# Nanobody changes at a loop and helix of a bacterial protein-tyrosine-phosphatase

The binder, a nanobody (VHH), covered an acidic loop and a neighbouring helix with exposed leucines on its target, a protein-tyrosine-phosphatase from Gammaproteobacteria. All structures and binding outcomes here were computed, and none was measured.

Target sequence: MPSGRPSVLFVCLGNICRSPTAEAVFRQKAKDAGLSCKIDSAGTHGYHIGKAPDKRSQEVGKARGYNFKGIQCRRVAKEDFTTFDYILAMDASNLDNLKAKAEEKYPDKTFTNMHLFLDFAESETKEVPDPYYGGRKGFELVLDLIEQASDGLIAHIRQQAR

Starting binder: QVQLVESGGGLVQPGGSLRLSCAASGFTFVIYRMNWVRQPPGKGLEWVSGINFFGNSKTYADSVEGRFTIIRDNDKKMVYLQMTSLKTEDTAVYYCARYIKRFGGRYEFHEGQGTQVTVSS

Computed backbone of the complex, before any changes:
């Protein structure tokens, strides 16, 4: 990290529910911790490019004080693999797609910056579940997991800067 | 502060029933899978049952399957173990517990103080 400013990209399938929520939550928590980070989110698929985050995700996040202003869906770009120190997938399918794209676009490079986001959470849960079928409680669960993983990621970043 | 407080144990005759309760506080309950484990007299801990965070997946040790039912209530932050057809070999201290994941992939098992179940004629 030659700049000294950590960079974090959150990735899910559509970049409309889980990864925009992670972006909004982490942005606020990093700000509260005094940690200057480059923060973005993207999708492995392009179905929703240009759209704002899902209204249900925004509703539950705003109720906790998180700000979604300016977040628009985009697809993962080739440049993301060399730009971001942390590329954090919401689930195993997202991670597999990221690894496949990295191998396709950079066949001569090995990347070590791609992880499951919940690797940074204390909970043993490995994946951020799709909230669609869980109703409001599902969106709240997604927020709870993202908050814990965000706290863990901030602690990890601070430990690495020593 | 993190607490798991078990209750509901006691003395019961073989064939009897008991319901154990576990009150959780000080952590985000819904994001943890919850477990019951037990320690029979003079033996180590053995896993009894587990339940995922929505309660839609429940697992049991072979020795208790069909007799014990695990239940969670996320609104009240409670875990229960409904025990029926109790046997003398079910005598143990029962603990409610969760796993904590540490960086580097190491898991730590955290339990409460336990509640004694004694099955005796």

Numbering runs sequentially along each chain and follows no antibody scheme. At the start, binder T28, V30, I31, F53 and F54 lay against the target helix bearing L141, D144, L145 and Q148. Binder Y32, R33, Y99 to R102 and Y107 met the target loop at E122, S123 and E124. Each candidate was made from, and compared with, the best design so far, called the parent.

## Y107L

Binder Y107 rested against target E124. With Y107L in place, the binder was predicted to outbind the parent, and the change was kept. Leucine still touched target E124, while the salt bridges from binder R33 to target E124 and from binder R102 to target E122 disappeared. These contacts did not explain the gain.

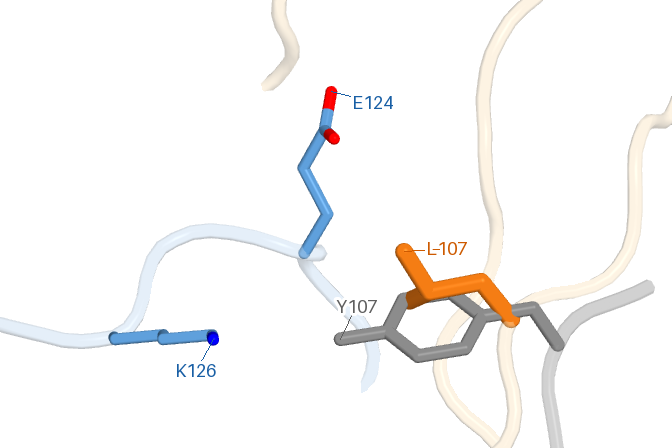
Y107L beside target E124 and K126, with the old side chain gray, the new one orange and target residues blue. In every panel, a dashed line is a polar contact in that particular model; the text counts only contacts that most of the models share.

## I31A

Binder I31 made a backbone hydrogen bond to target S123 and nestled among target S123, D144, L145 and Q148. Predicted affinity with I31A was severely compromised. The candidate could not be placed reliably on the target, probably because alanine was too small to fill the space between loop and helix.

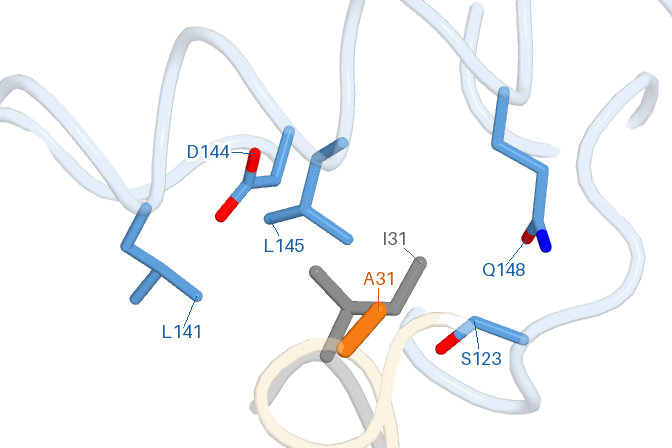
I31A laid onto the parent's pose, with target S123, L141, D144, L145 and Q148.

## R98S

In the parent, binder R98 formed a salt bridge with target E122. R98S was computed to disfavor binding strongly, and no dependable binding mode emerged. Losing a positive charge near the acidic loop may have mattered, as may losing support for the binder's own long loop.

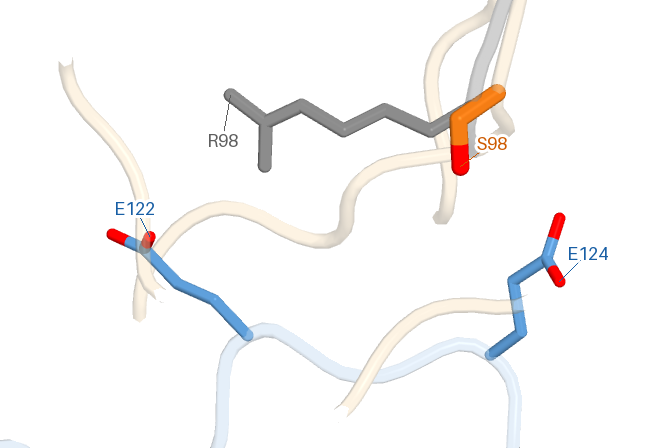
R98S near target E122 and E124.

## L107P

Binder L107 lay against target E124. The predictions made L107P a loss for binding. Proline had no stable target contact, and binder Y32 and R98 lost packing and a salt bridge, respectively, with target E122. Binder I31 and F103 gained contacts with target L141 and F120, suggesting that proline's constrained backbone shifted the fit.

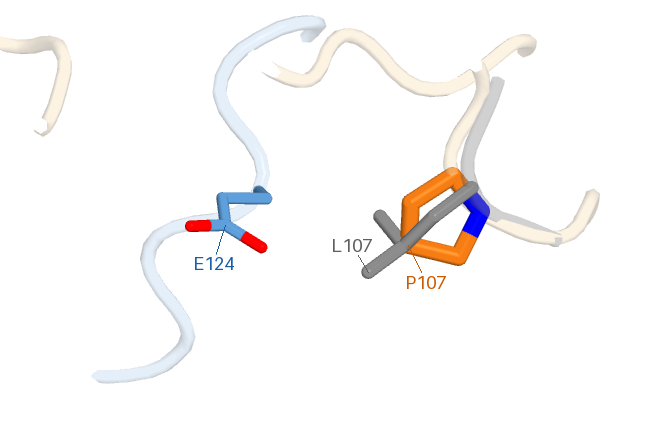
L107P next to target E124.

## K101Q

Binder K101 hydrogen-bonded to the backbone of target L118, S123 and T125, paired backbone to backbone with target E122, and leaned on target E122 and S123. K101Q left a much weaker predicted binder, with no trustworthy placement. Glutamine can donate hydrogen bonds, but it lacks the positive charge that probably suited this cluster of backbone carbonyls.

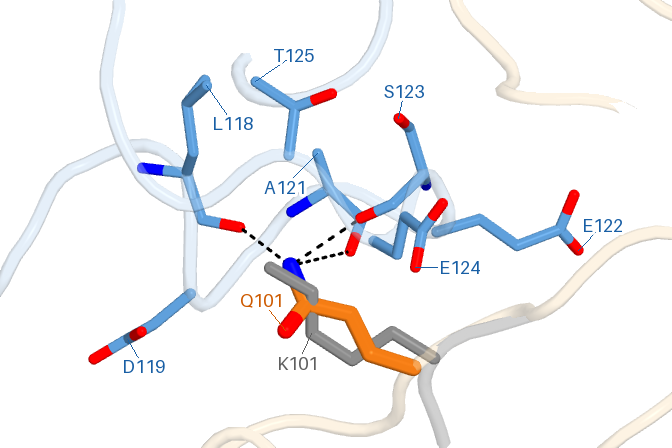
K101Q among target L118, D119 and A121 to T125.

## K101D

Binder K101, with its bonds to the target backbone around E122, was next replaced by aspartate. With K101D swapped in, the binder ended up far weaker in the prediction, and its position was unresolved. A short, negative side chain would likely fall short of the carbonyls and be repelled by the nearby acids.

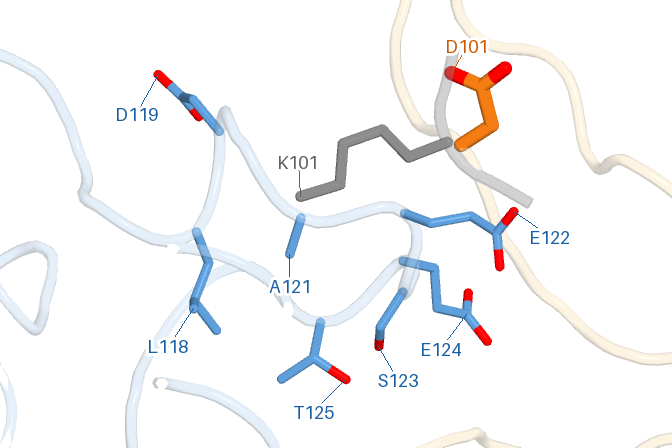
K101D laid onto the parent's pose, with target L118, D119 and A121 to T125.

## K101R

Arginine replaced binder K101, which had bonded to the backbone of target L118, E122, S123 and T125. With K101R in place, the binder was expected to underperform the parent. Arginine kept the backbone pairing with target E122, bonded to the backbone of target L118, A121, S123 and E124, and touched target D119. The loss was milder than with glutamine or aspartate, suggesting that charge mattered and that lysine's compact tip fitted best.

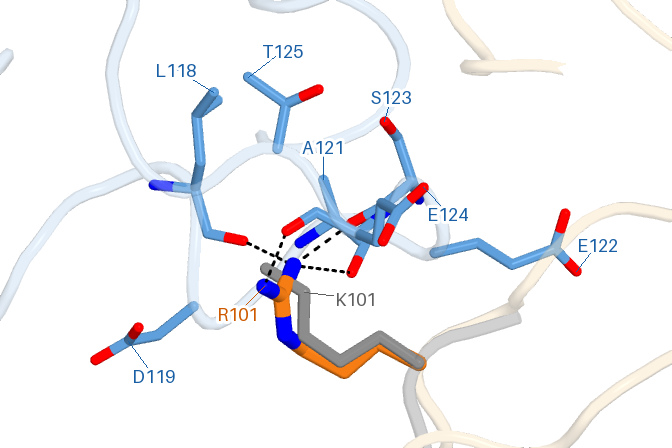
K101R among target L118, D119 and A121 to T125.

## R33Y, F53H and I100V

Binder R33 touched target E124, binder F53 lay on target T125 and L141, and binder I100 met target E122. Predicted affinity for the three changes together was improved, and all were carried forward.

Each new residue kept those contacts, and H53 added a hydrogen bond to target T125. Target E122 gained a salt bridge with binder R102 but lost its contacts with binder Y32 and R98. Histidine may have suited a spot bordered by both threonine and leucine, but this candidate could not assign credit to any one change.

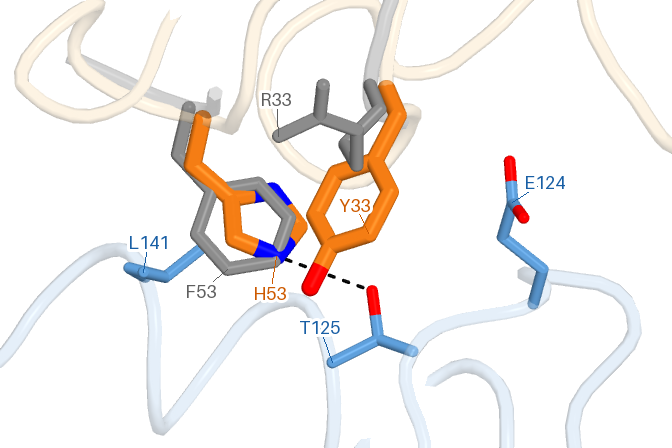
F53H and R33Y with target E124, T125 and L141.

## N56D

Binder N56 had no lasting contact with the target. Applied to the parent, N56D was computed to be binding-neutral and was not kept. Aspartate found no partner either, so the added charge probably lay too far away to matter.

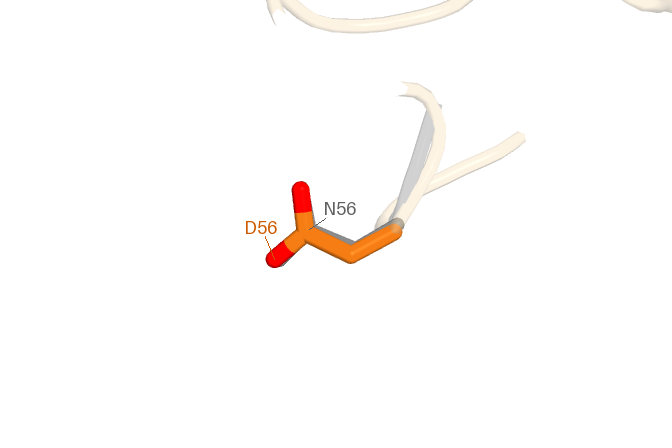
N56D, with no target residue close enough to be drawn.

## Y32F, Y33F and K101L

Binder Y32 touched target S123 and hydrogen-bonded to target Q148, binder Y33 rested on target E124, and binder K101 bonded to the backbone of target L118 and E122. As modelled, the three changes were a large loss for binding, and no credible complex formed. Removing lysine's charge was a plausible cause, given the earlier changes there, though the missing tyrosine hydroxyls could have contributed.

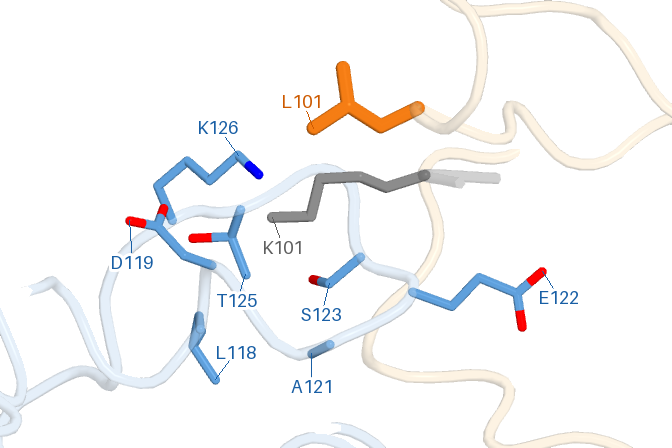
K101L with nearby target residues including L118, D119, E122 and S123.

## Y99N

Binder Y99 pressed against target E124. Y99N left the binder far weaker by prediction, without a reliable docked position. The aromatic ring may have supplied a broad packing surface, or braced the binder's loop, in a way that the small, polar asparagine could not.

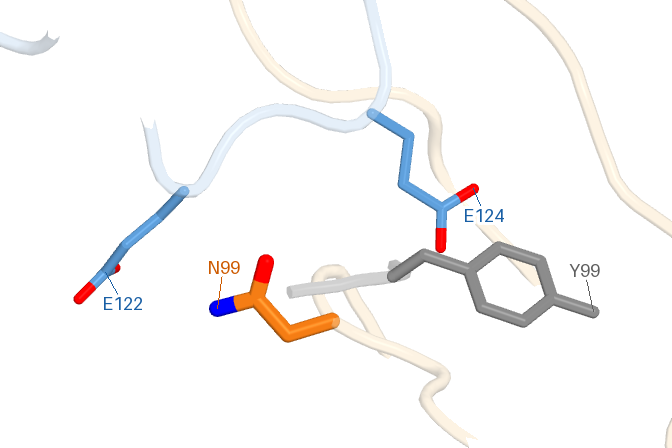
Y99N near target E122 and E124.

## R102K

Binder R102 formed a salt bridge with target E122. With R102K swapped in, the candidate was predicted to bind much like the parent and was set aside. Lysine made no consistent target contact, while binder Y32 regained its hydrogen bond to target E122. The salt bridge therefore seemed dispensable.

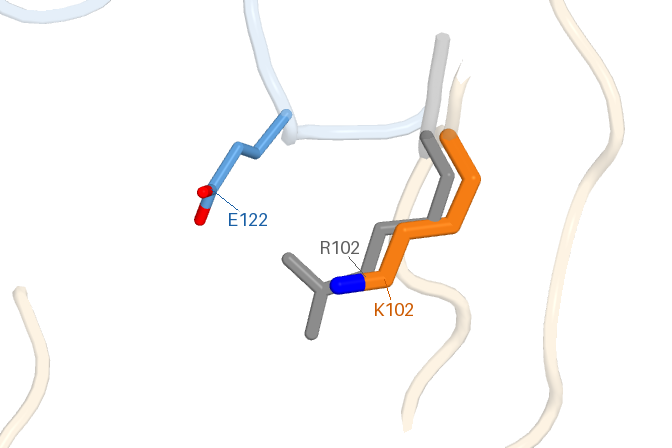
R102K near target E122.

## V100Q, K101R and L107F

Binder V100 touched target E122, binder K101 held the backbone of target L118 and E122, and binder L107 only grazed target E124. With all three changes in place, the binder was predicted to fall far short of the parent.

Q100 still touched target E122, and F107 lay against target S123 and E124. R101 kept the backbone pairing with target E122 but bonded to target D119 and A121 in place of L118. Arginine had already been unfavorable alone and probably contributed, although the other two changes were not isolated.

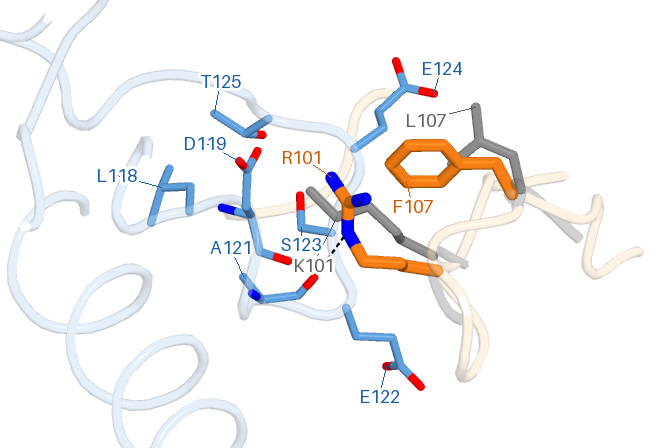
K101R and L107F with target L118, D119 and A121 to T125.

## V100I

Binder V100, which touched target E122, was returned to isoleucine. Computed affinity for V100I was essentially unaltered, and valine stayed. Isoleucine made the same contact, while target E122 regained binder Y32 and R98 as partners and lost binder R102. The earlier gain from three changes thus probably came from R33Y, F53H or both.

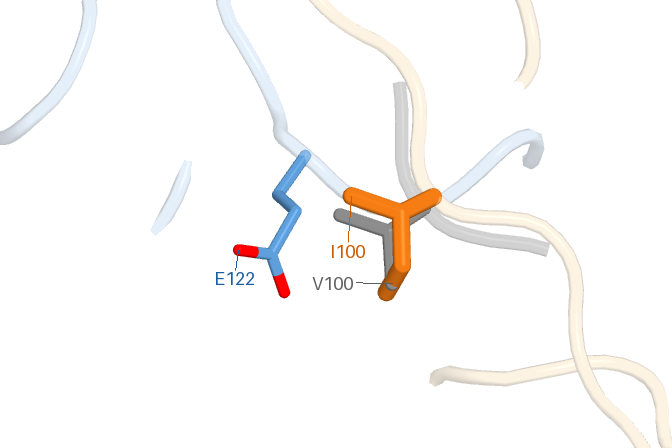
V100I beside target E122.

## F54K

Binder F54 covered target K137, G138 and L141. Applied to the parent, F54K was predicted to disfavor binding heavily, and the candidate had no well-defined position. Lysine likely gave up hydrophobic packing on target L141 while bringing a like charge close to target K137.

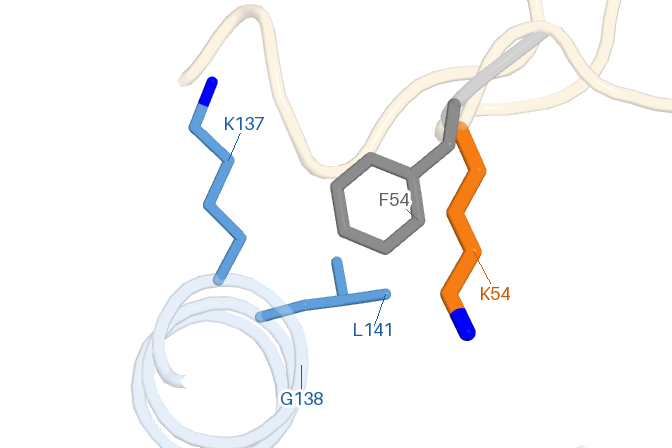
F54K laid onto the parent's pose, with target K137, G138 and L141.

## T28H

Binder T28 sat against target D144. By the calculations, T28H was a loss for binding. Histidine added a hydrogen bond to target D144, but binder V30 lost its packing against target L141, as did binder I31 against target S123. The larger ring may have displaced its neighbours at a cost the new bond did not repay.

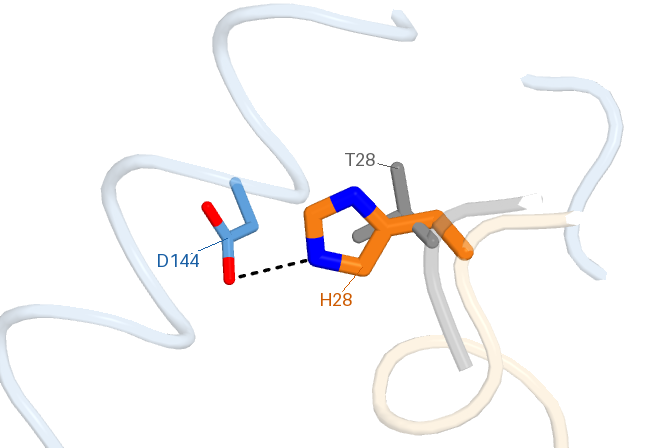
T28H beside target D144.

## F109L

Binder F109 made no persistent contact with the target. F109L left a stronger predicted binder, which became the parent. Leucine had no regular target partner either, and the salt bridge from binder R102 to target E122 was lost. The contacts did not account for the gain, though an effect on the binder's own loop was possible.

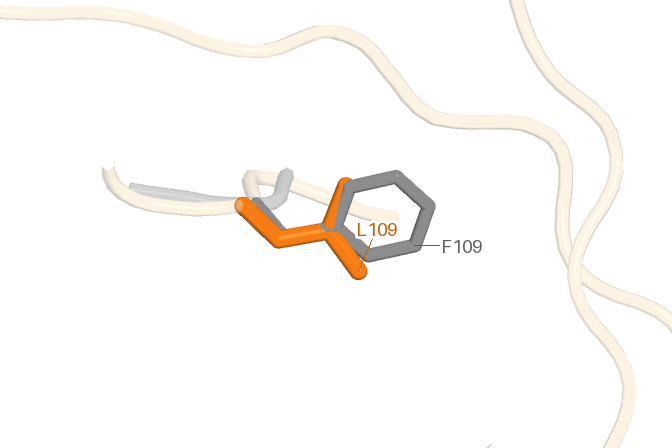
F109L, with no target residue near enough to be drawn.

## L107Y

Binder L107, resting on target E124, was returned to tyrosine. With L107Y swapped in, the binder ended up weaker in the prediction, so leucine stayed. Tyrosine also touched target E124, and binder R102 regained its salt bridge with target E122. Leucine had now been preferred to tyrosine in two backgrounds, for reasons the contacts left unclear.

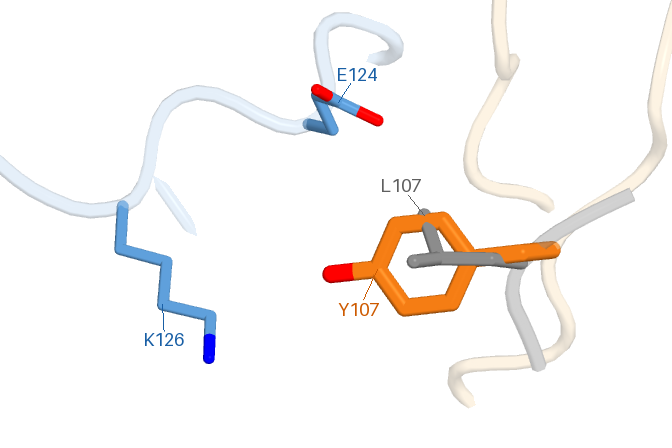
L107Y beside target E124 and K126.

## The resulting design and the target's preferences

The best design carried R33Y, F53H, I100V, Y107L and F109L. It was predicted to bind far better than the starting binder, with a confidently modelled interface.

Final binder: QVQLVESGGGLVQPGGSLRLSCAASGFTFVIYYMNWVRQPPGKGLEWVSGINHFGNSKTYADSVEGRFTIIRDNDKKMVYLQMTSLKTEDTAVYYCARYVKRFGGRLELHEGQGTQVTVSS

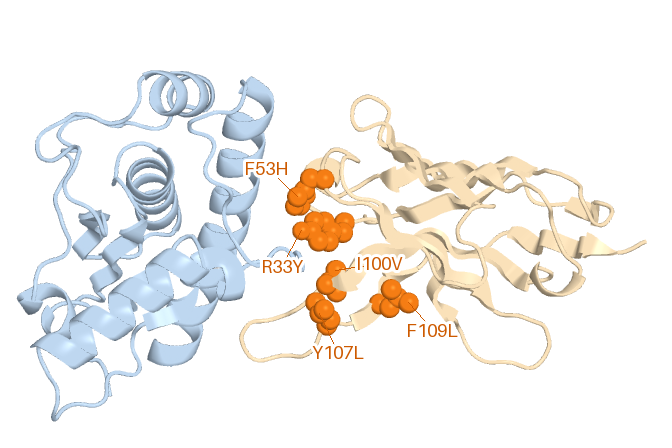
The whole final complex, with the target pale blue, the binder pale orange and the side chains that differ from the start as orange spheres.

At the target's acidic loop, the predictions favored lysine at binder position 101, directed at backbone carbonyls, and even arginine was a poorer substitute. They also favored keeping binder R98 near target E122 and the aromatic binder Y99 against target E124. Leucine was preferred to tyrosine or proline at binder position 107, and to phenylalanine at position 109, outside the direct interface.

Along the target helix, the predictions favored substantial hydrophobic side chains at binder I31 and F54, with the small T28 beside target D144. Binder Y33 and H53 were supported only as a pair, while binder positions 56, 100 and 102 tolerated the conservative changes tried.

The predictions argued against shrinking binder I31 or Y99, removing the charge of R98 or K101, and putting lysine at position 54 or histidine at position 28. An added hydrogen bond or salt bridge was not by itself a sign of better predicted binding.